Reading the interface of a minibinder for pyruvate formate-lyase-activating enzyme

The target is bacterial pyruvate formate-lyase-activating enzyme, a radical SAM protein. Its sequence is: MTIGRIHSEESFGTLDGPGVRYVVFLQGCPNRCIYCHNPDTWDPNGGKTASVDELMSRIISCRNFIKNGGVTLSGGEPLMQKEFVREVLAACRKENLHTALDISGAVPLDSCREILDDADLILLDIKGVDSDSAGVLAGNPGCFANAMAILDYCEQNNKAVWIRHVLLKDLTCTEKNLQQLAGLLKPYNCIEKVELLAFHTMGFFKWEALKMTNPLAGADSVSAEEKARAEKIFAGAFQK

The site consists of loops and neighboring helices and strands, with both hydrophobic and polar surfaces. The starting minibinder has 68 residues: MLRLEDVLRNTFGVKVGTVFVFTYHDGTDVDLTVTEVLMQSDNGYKRLRIKPSDSDEEHIISAQLDLR

The two are predicted to dock like this:
């Protein structure tokens, strides 16, 4: 019986895939995103343990809420717990629940190809628009190339993808970044949606609790107006 | 009176005791009561603990106005 390490669960998630979903935030992440809202997920030895059966019991208890949405496996990087993730995806399919896998390229395509096949939808976080910016934003320059390889795989195999990109003032909200992002994504037909996610400061207390230096200390949340402006710039470049 | 989408659209007025309506797939309604405000940001992000009227179990909802 496979045991997973879980950071937290949201039984009524609205931000991580279509509809109302059960969202599982798995423990462990090799990325060190400067904007991370959950740095307490980084330690692979943290979180609480659960069997697949224990987790599925909780998910099934919420079926009435999530029947039109499904289940999202997220966290730090869920692919750090490949066996657990694969068993949960299979159990969800047995229960006729839609599944989404929320990933970032922290794990190379060659080590996760079969798991991508098992999910109904891939939520793919593009941390930066090249390896240098991925290095700055995620502390992992390799995740850019991995994410693009995953996207190529999804295109070749008609796997549905939603792209996620975090908006930060003076970094990713720039016209240059948004135009470059649009250019990267334009060739792909498998992309069903591009979500520009506004940075918010609500995770700052976790950095303080871990006694870590917060790279964005003093930074503001991205406002609704700033998000709308970024979306207009992106849409103009993406539609060209 | 309030529905889930009203809570997601409007960050003002959501507090412990706020009640909103969710409609199940089969068309039946359930009241969801906010029992705790876990996080609320100035850009509309919310994280709430809710209790359905037809269950003893509480659930976590995350939502952000105009960002999805």
């Amino acid at each position: 019986m496979t045991i997973g390490r879980i950071h937290s669960e949201e039984s009524f998630g609205t931000l991580d895939g279509p509809g109302v979903r059960y969202v599982v935030f798995l423990q462990g992440c090799p990325n060190r995103c400067i904007y991370c809202h959950n740095p307490d997920t980084w330690d692979p030895n943290g979180g609480k343990t659960a069997s697949v059966d224990e987790l599925m019991s909780r998910i099934i208890s919420c079926r009435n809420f999530i029947k039109n949405g499904g289940v999202t496996l997220s966290g730090g990087e869920p692919l750090m717990q490949k066996e657990f993730v694969r068993e949960v995806l299979a159990a969800c399919r047995k229960e006729n629940l839609h599944t989404a896998l929320d990933i970032s390229g922290a794990v190379p395509l060659d080590s996760c190809r079969e798991i991508l096949d098992d999910a109904d939808l891939i939520l793919l976080d593009i941390k930066g628009v090249d390896s240098d910016s991925a290095g700055v934003l995620a502390g992992n320059p390799g995740c850019f190339a991995n994410a693009m390889a995953i996207l190529d795989y999804c295109e070749q195999n008609n796997k549905a993808v939603w792209i996620r990109h975090v908006l930060l003032k003076d970094l990713t909200c720039t016209e240059k970044n948004l135009q470059q992002l649009a250019g990267l994504l334009k060739p792909y037909n498998c992309i069903e949606k591009v979500e520009l996610l506004a940075f918010h400061t609500m995770g700052f207390f976790k950095w303080e609790a871990l006694k870590m230096t917060n790279p964005l200390a003093g930074a503001d949340s991205v406002s609704a107006e700033e998000k709308a402006r970024a979306e207009k710039i992106f849409a103009g470049a993406f539609q060209k | 009176m309030l529905r889930l989408e009203d809570v997601l659209r409007n960050t003002f007025g959501v507090k412990v005791g706020t009640v909103f309506v969710f409609t199940y797939h089969d068309g039946t309604d359930v009241d969801l009561t906010v029992t705790e405000v876990l996080m609320q940001s100035d850009n509309g992000y919310k994280r709430l603990r809710i209790k359905p009227s037809d269950s003893d179990e509480e659930h976590i909802i995350s939502a952000q106005l105009d960002l999805r």

Initially, the binder's strands gather around target F12 and F65, while one binder loop meets target K67 and N68 and another reaches target F199, S221 and V222. All structures and changes in binding described here are computed, and none has been checked by experiment. Each round makes replacements in the current lead, the best binder so far.

Round 1 changes L to M at position 32, which rests on target F12, and N to M at position 43, which hydrogen-bonds to the backbone of target F199 and V222. The variant ranks better and becomes the current lead. Binder M32 reaches target F65 as well as F12, while M43 trades its hydrogen bonds for packing along target V222 to A224. Added hydrophobic contact at either position may explain the gain.

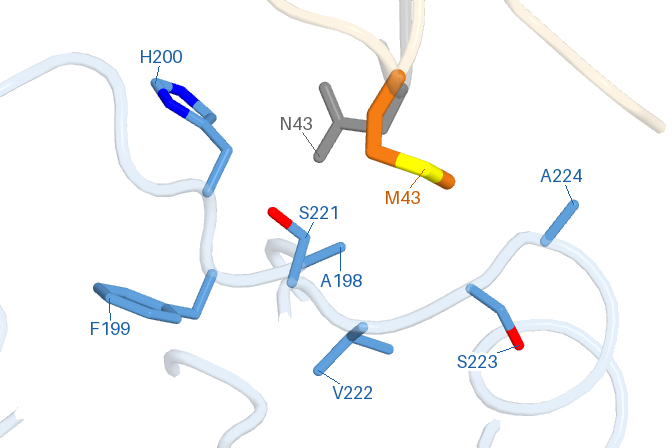
N to M at position 43 near target F199 and V222, with the old side chain gray, the new one orange and target residues blue. Each close-up shows one of several predicted models, with close polar atoms joined by dashes; the text counts only contacts that most of the models share.

Round 2 tries F to L at position 22, which contacts target F12, V20 and F65, and P to W at position 52, which also meets F65. Predicted affinity falls sharply, and the lead stays. The binder cannot be placed reliably, so lost aromatic packing and crowding by tryptophan are only possible explanations.

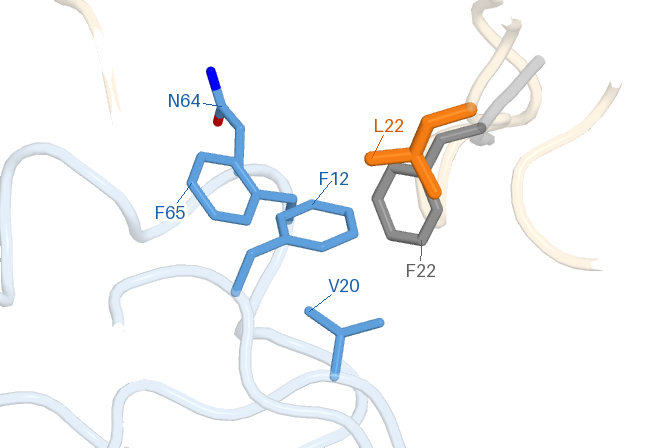
F to L at position 22, with target F12, V20 and F65.

Round 3 pairs M to D at position 43, lying along target V222 to A224, with A to Y at position 63, grazing target T14 and L15. The pair ranks worse and is dropped. Aspartate only brushes target H200 and S221, and tyrosine gains nothing, so lost packing or unhelpful bulk could be responsible.

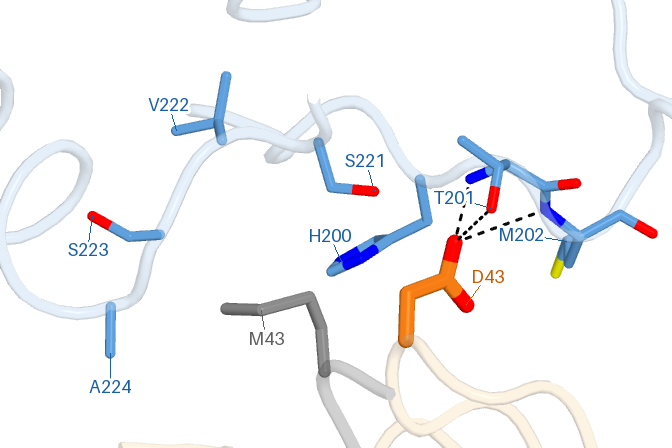
M to D at position 43, with target H200 and S221 to A224.

Round 4 changes L to I at helix position 4, against target F12, and M to H at position 32, against target F12 and F65. The variant is predicted to bind far worse and is set aside. No dependable binding arrangement emerges, though polar histidine plausibly suits this oily patch poorly.

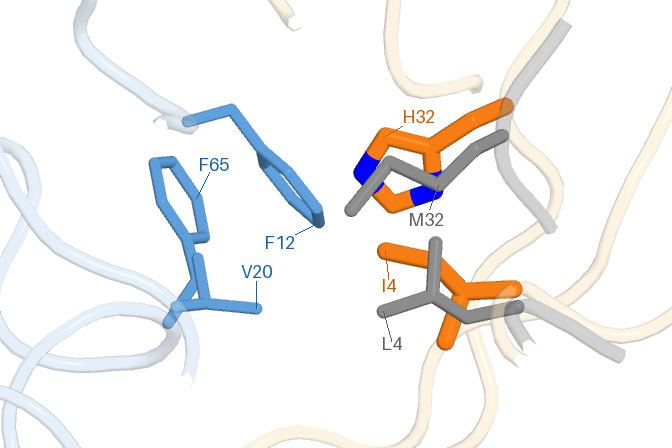
L to I at position 4 and M to H at position 32, with target F12, V20 and F65.

Round 5 makes L to T at position 8, just reaching target T14, and Y to H at position 24, against target N64 and F65. The ranking is about level, so neither is kept. Threonine makes no lasting contact, while histidine preserves the packing and hydrogen-bonds to target N64's backbone, so little seems to be lost.

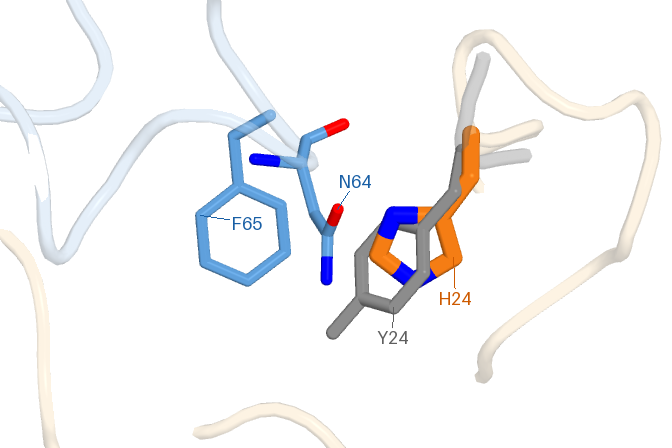
Y to H at position 24, with target N64 and F65.

Round 6 combines F to M at position 22, H to Q at position 25 and H to S at position 59. Binder F22 occupies the hydrophobic patch, H25 hydrogen-bonds to target N68, and H59 bonds to target S11 while touching F65. Together they are expected to hurt greatly and are discarded. The pose is uncertain, but removing these rings may dismantle the packing.

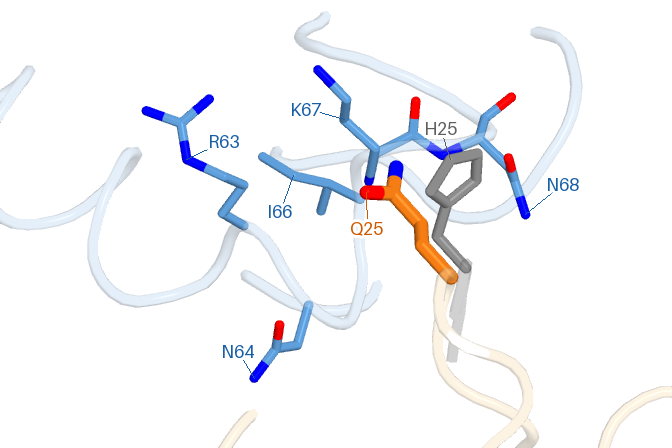
H to Q at position 25, overlaid on the earlier design's pose, with target K67 and N68.

Round 7 tries H to W at position 59, the partner of target S11, and R to H at position 68, which has no consistent contact. This ranks far worse, leaving the lead unchanged. Tryptophan may be too large here, although there is no trustworthy pose to show it.

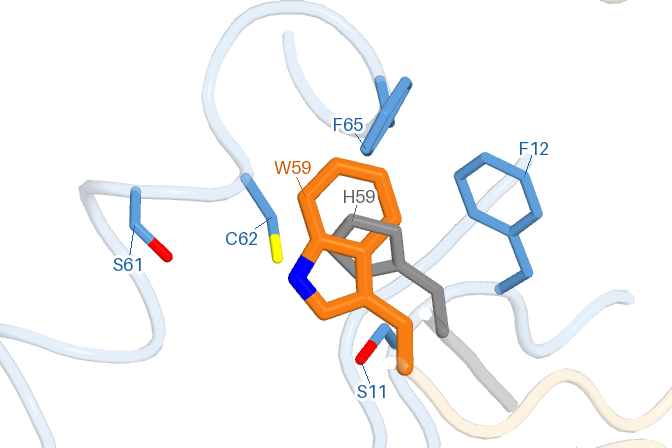
H to W at position 59, with target S11, F12 and F65.

Round 8 changes Y to N at position 45, against target L15 and M202, and I to N at position 60, which touches target E10 and pairs with F12's backbone. Predicted affinity holds roughly steady, and the lead stays. Those contacts largely vanish, but the binder shifts and its L65 engages target L15 and H200, perhaps compensating.

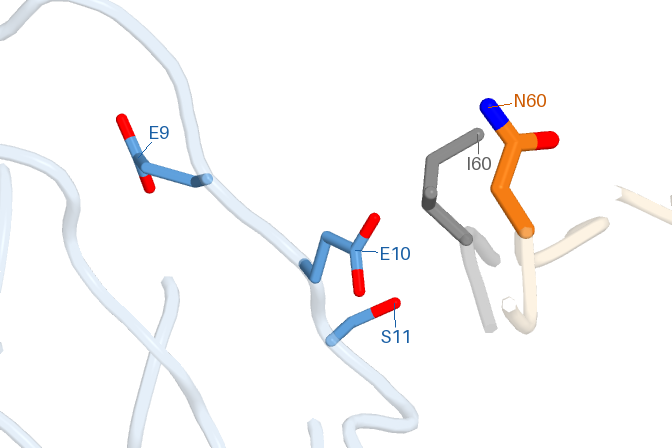
I to N at position 60, with target E9, E10 and S11.

Round 9 makes H to Y at position 25, beside target K67 and N68, and M to N at position 43, along target V222 to A224. Predicted affinity rises greatly, and both enter the current lead. Binder Y25 forms a backbone-to-backbone hydrogen bond with target N64. Binder N43 again bonds to the backbone of target F199 and V222, and binder D42 to target S221. Either loop could supply the gain, and an amide is well suited to exposed backbone because it both donates and accepts hydrogen bonds.

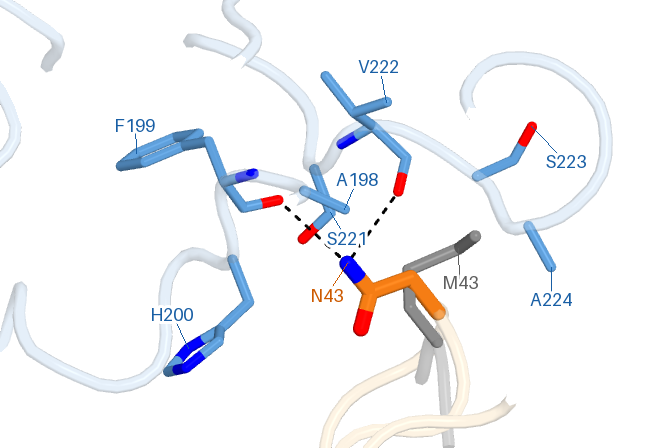
M to N at position 43, with target F199, S221 and V222.

Round 10 combines Y to R at position 24 (against target N64 and F65), R to K at position 47 (salt-bridged to target E10) and I to M at position 61 (against target F12 and T14). The variant is predicted to bind better and takes over as lead. Arginine and methionine keep the same partners, while lysine only skims target E10. Binder Y25 and D26 gain hydrogen bonds to target N64, which may outweigh the lost salt bridge.

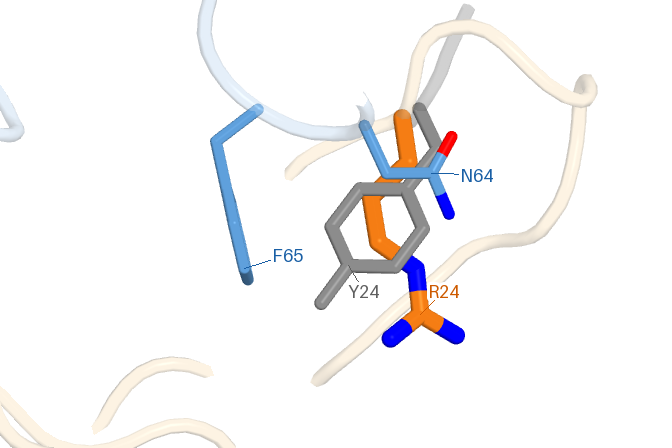
Y to R at position 24, with target N64 and F65.

Round 11 tries M to Q at position 39, on target M202 and F205, and D to R at position 66, near the similarly charged target E231. The ranking hardly moves, and neither is retained. Glutamine loses target F205 while arginine bonds to target T14's backbone, possibly an even trade.

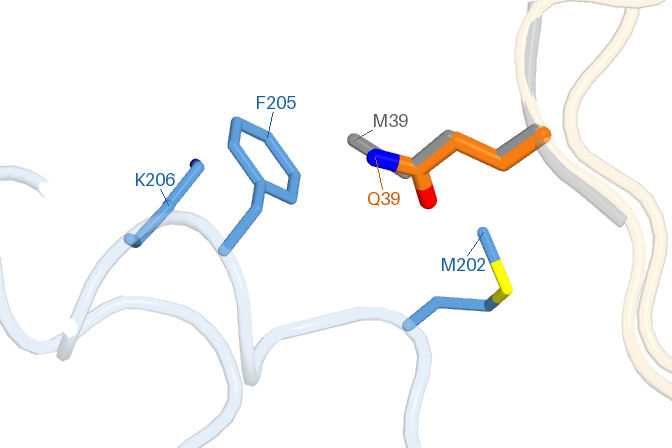
M to Q at position 39, with target M202, F205 and K206.

Round 12 changes L to I at position 4 (on target F12), L to A at position 8 (near target T14) and H to Y at position 59 (bonded to target S11). Predicted binding is similar, so the lead stands. Isoleucine keeps its contact, alanine meets target T14, and tyrosine exchanges the hydrogen bond for packing on target F12, C62 and F65. Tolerance of isoleucine here points toward histidine as the trouble in round 4.

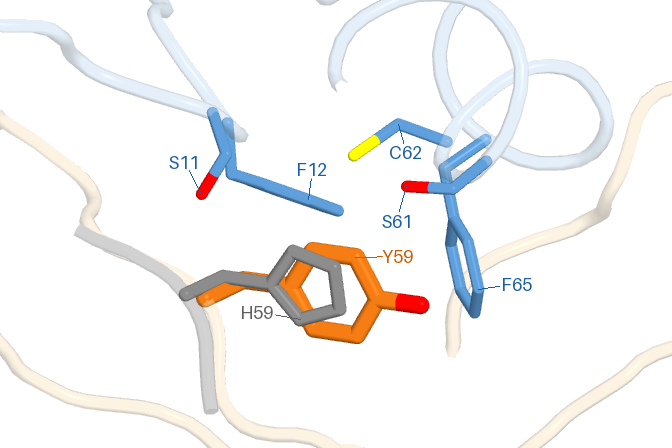
H to Y at position 59, with target S11, F12, C62 and F65.

Round 13 pairs D to S at position 26, hydrogen-bonded to target N64, with M to L at position 61, on target F12 and T14. It ranks about the same and is not adopted. Serine keeps the bonds and leucine the packing, which probably explains the tie.

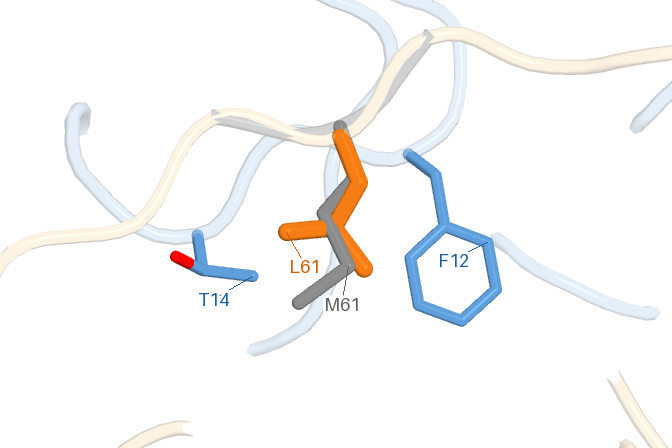
M to L at position 61, with target F12 and T14.

Round 14 makes F to I at position 22, against target F12, V20 and F65, and A to Q at position 63, lightly touching target T14 and L15. Predicted affinity falls, and both are dropped. Isoleucine no longer reaches target V20, suggesting a gap, while glutamine adds bulk without new contact.

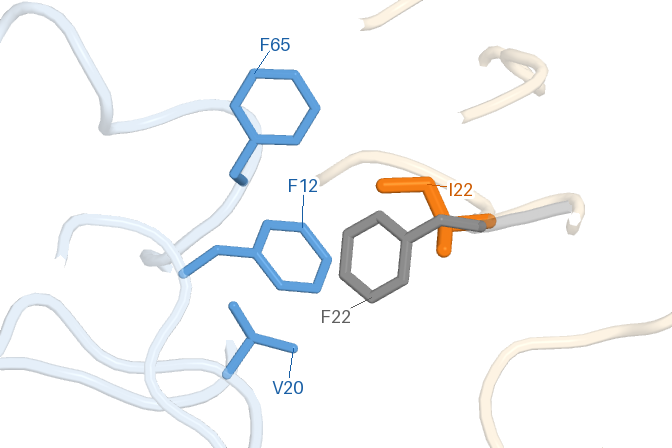
F to I at position 22, with target F12, V20 and F65.

Round 15 tries R to P at position 24, on target N64 and F65, and E to Q at position 58, at the edge of target S11. Little effect is expected, and the lead stays. Both keep their partners, suggesting that neither charge is essential.

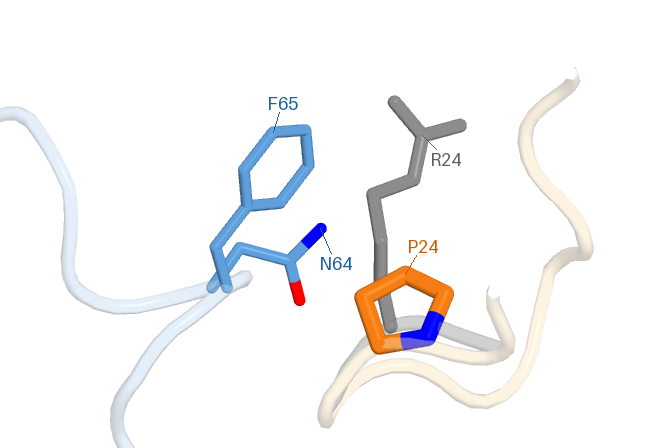
R to P at position 24, with target N64 and F65.

Round 16 combines Q to N at position 40 (grazing target M202), D to S at position 42 (bonded to target S221) and A to G at position 63 (near target T14 and L15). The set is expected to hurt and is discarded. Asparagine and glycine remain marginal contacts, and serine loses the hydrogen bond. That loss, or glycine loosening its strand, may be the cost.

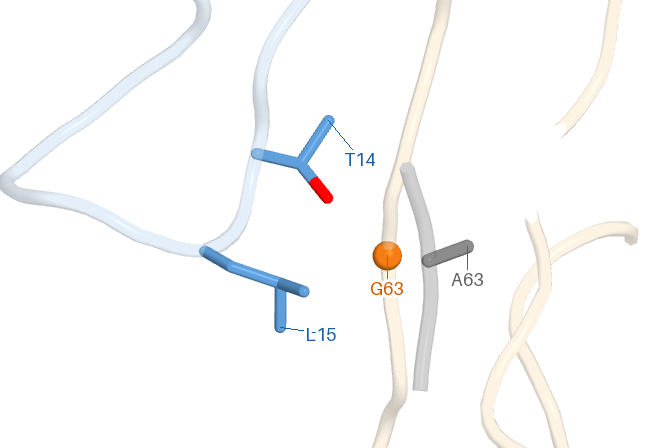
A to G at position 63, with target T14 and L15.

Round 17 changes D to N at position 26 and at position 42, which hydrogen-bond to target N64 and S221 respectively. Predicted affinity is essentially unchanged, and neither is kept. Binder N26 touches its partner without bonding, while binder N42 retains its bond, which may matter more than the charge.

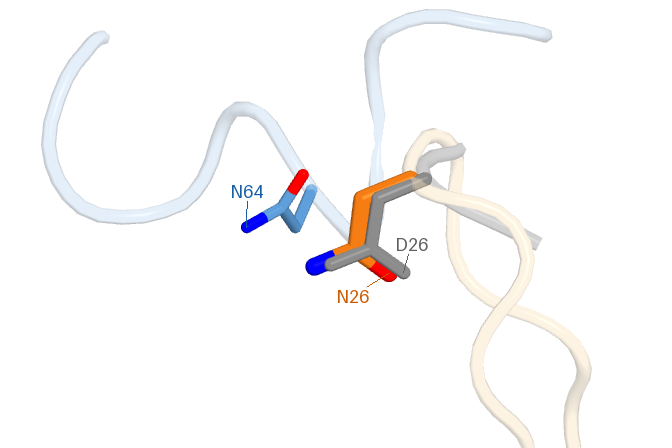
D to N at position 26, with target N64.

Round 18 pairs Y to H at position 45, on target L15 and H200, with A to L at position 63, near target T14 and L15. The variant ranks worse and is set aside. Histidine contacts target H200 and M202, and leucine only brushes target L15. Since losing binder Y45 is tolerated in round 8, position 63 is the likelier cause.

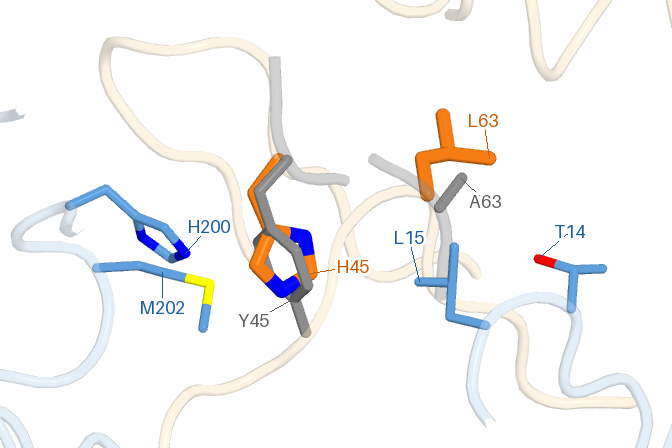
Y to H at position 45 and A to L at position 63, with target T14, L15, H200 and M202.

The best design overall comes from round 10. It carries R24, Y25, M32, K47 and M61, ranks far better than the start, and has a confidently predicted interface: MLRLEDVLRNTFGVKVGTVFVFTRYDGTDVDMTVTEVLMQSDNGYKKLRIKPSDSDEEHIMSAQLDLR

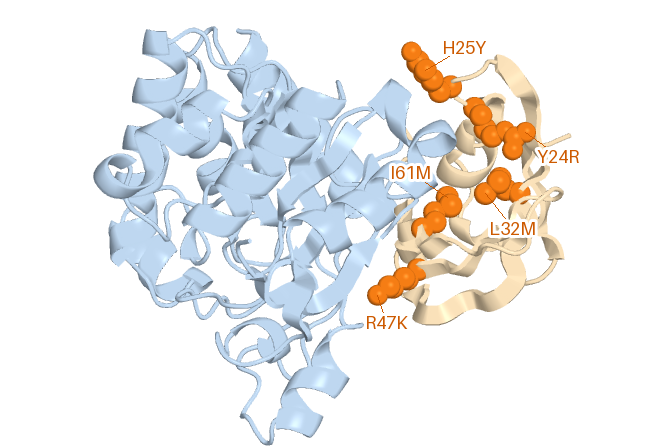
The final complex, with the target pale blue, the binder pale orange and side chains that differ from the start as orange spheres.

The predictions favor a hydrophobic cluster around target F12 and F65, with phenylalanine at binder position 22, methionine at 32 and nonpolar side chains at 4 and 61. Binder position 59 accepts histidine or tyrosine, beside a strand whose backbone bonds to target S11, F12 and T14. They also favor hydrogen-bonding loops: binder Y25 at target N64, binder N43 at the backbone of target F199 and V222, and aspartate or asparagine at binder position 42 for target S221. Binder positions 8, 24 and 26 appear permissive.

In the binder, the predictions argue against smaller residues at 22, histidine at 32, serine at 42, aspartate at 43, serine or tryptophan at 59, and replacing alanine at 63. Each of these appears only alongside other replacements, so its individual cost remains an inference.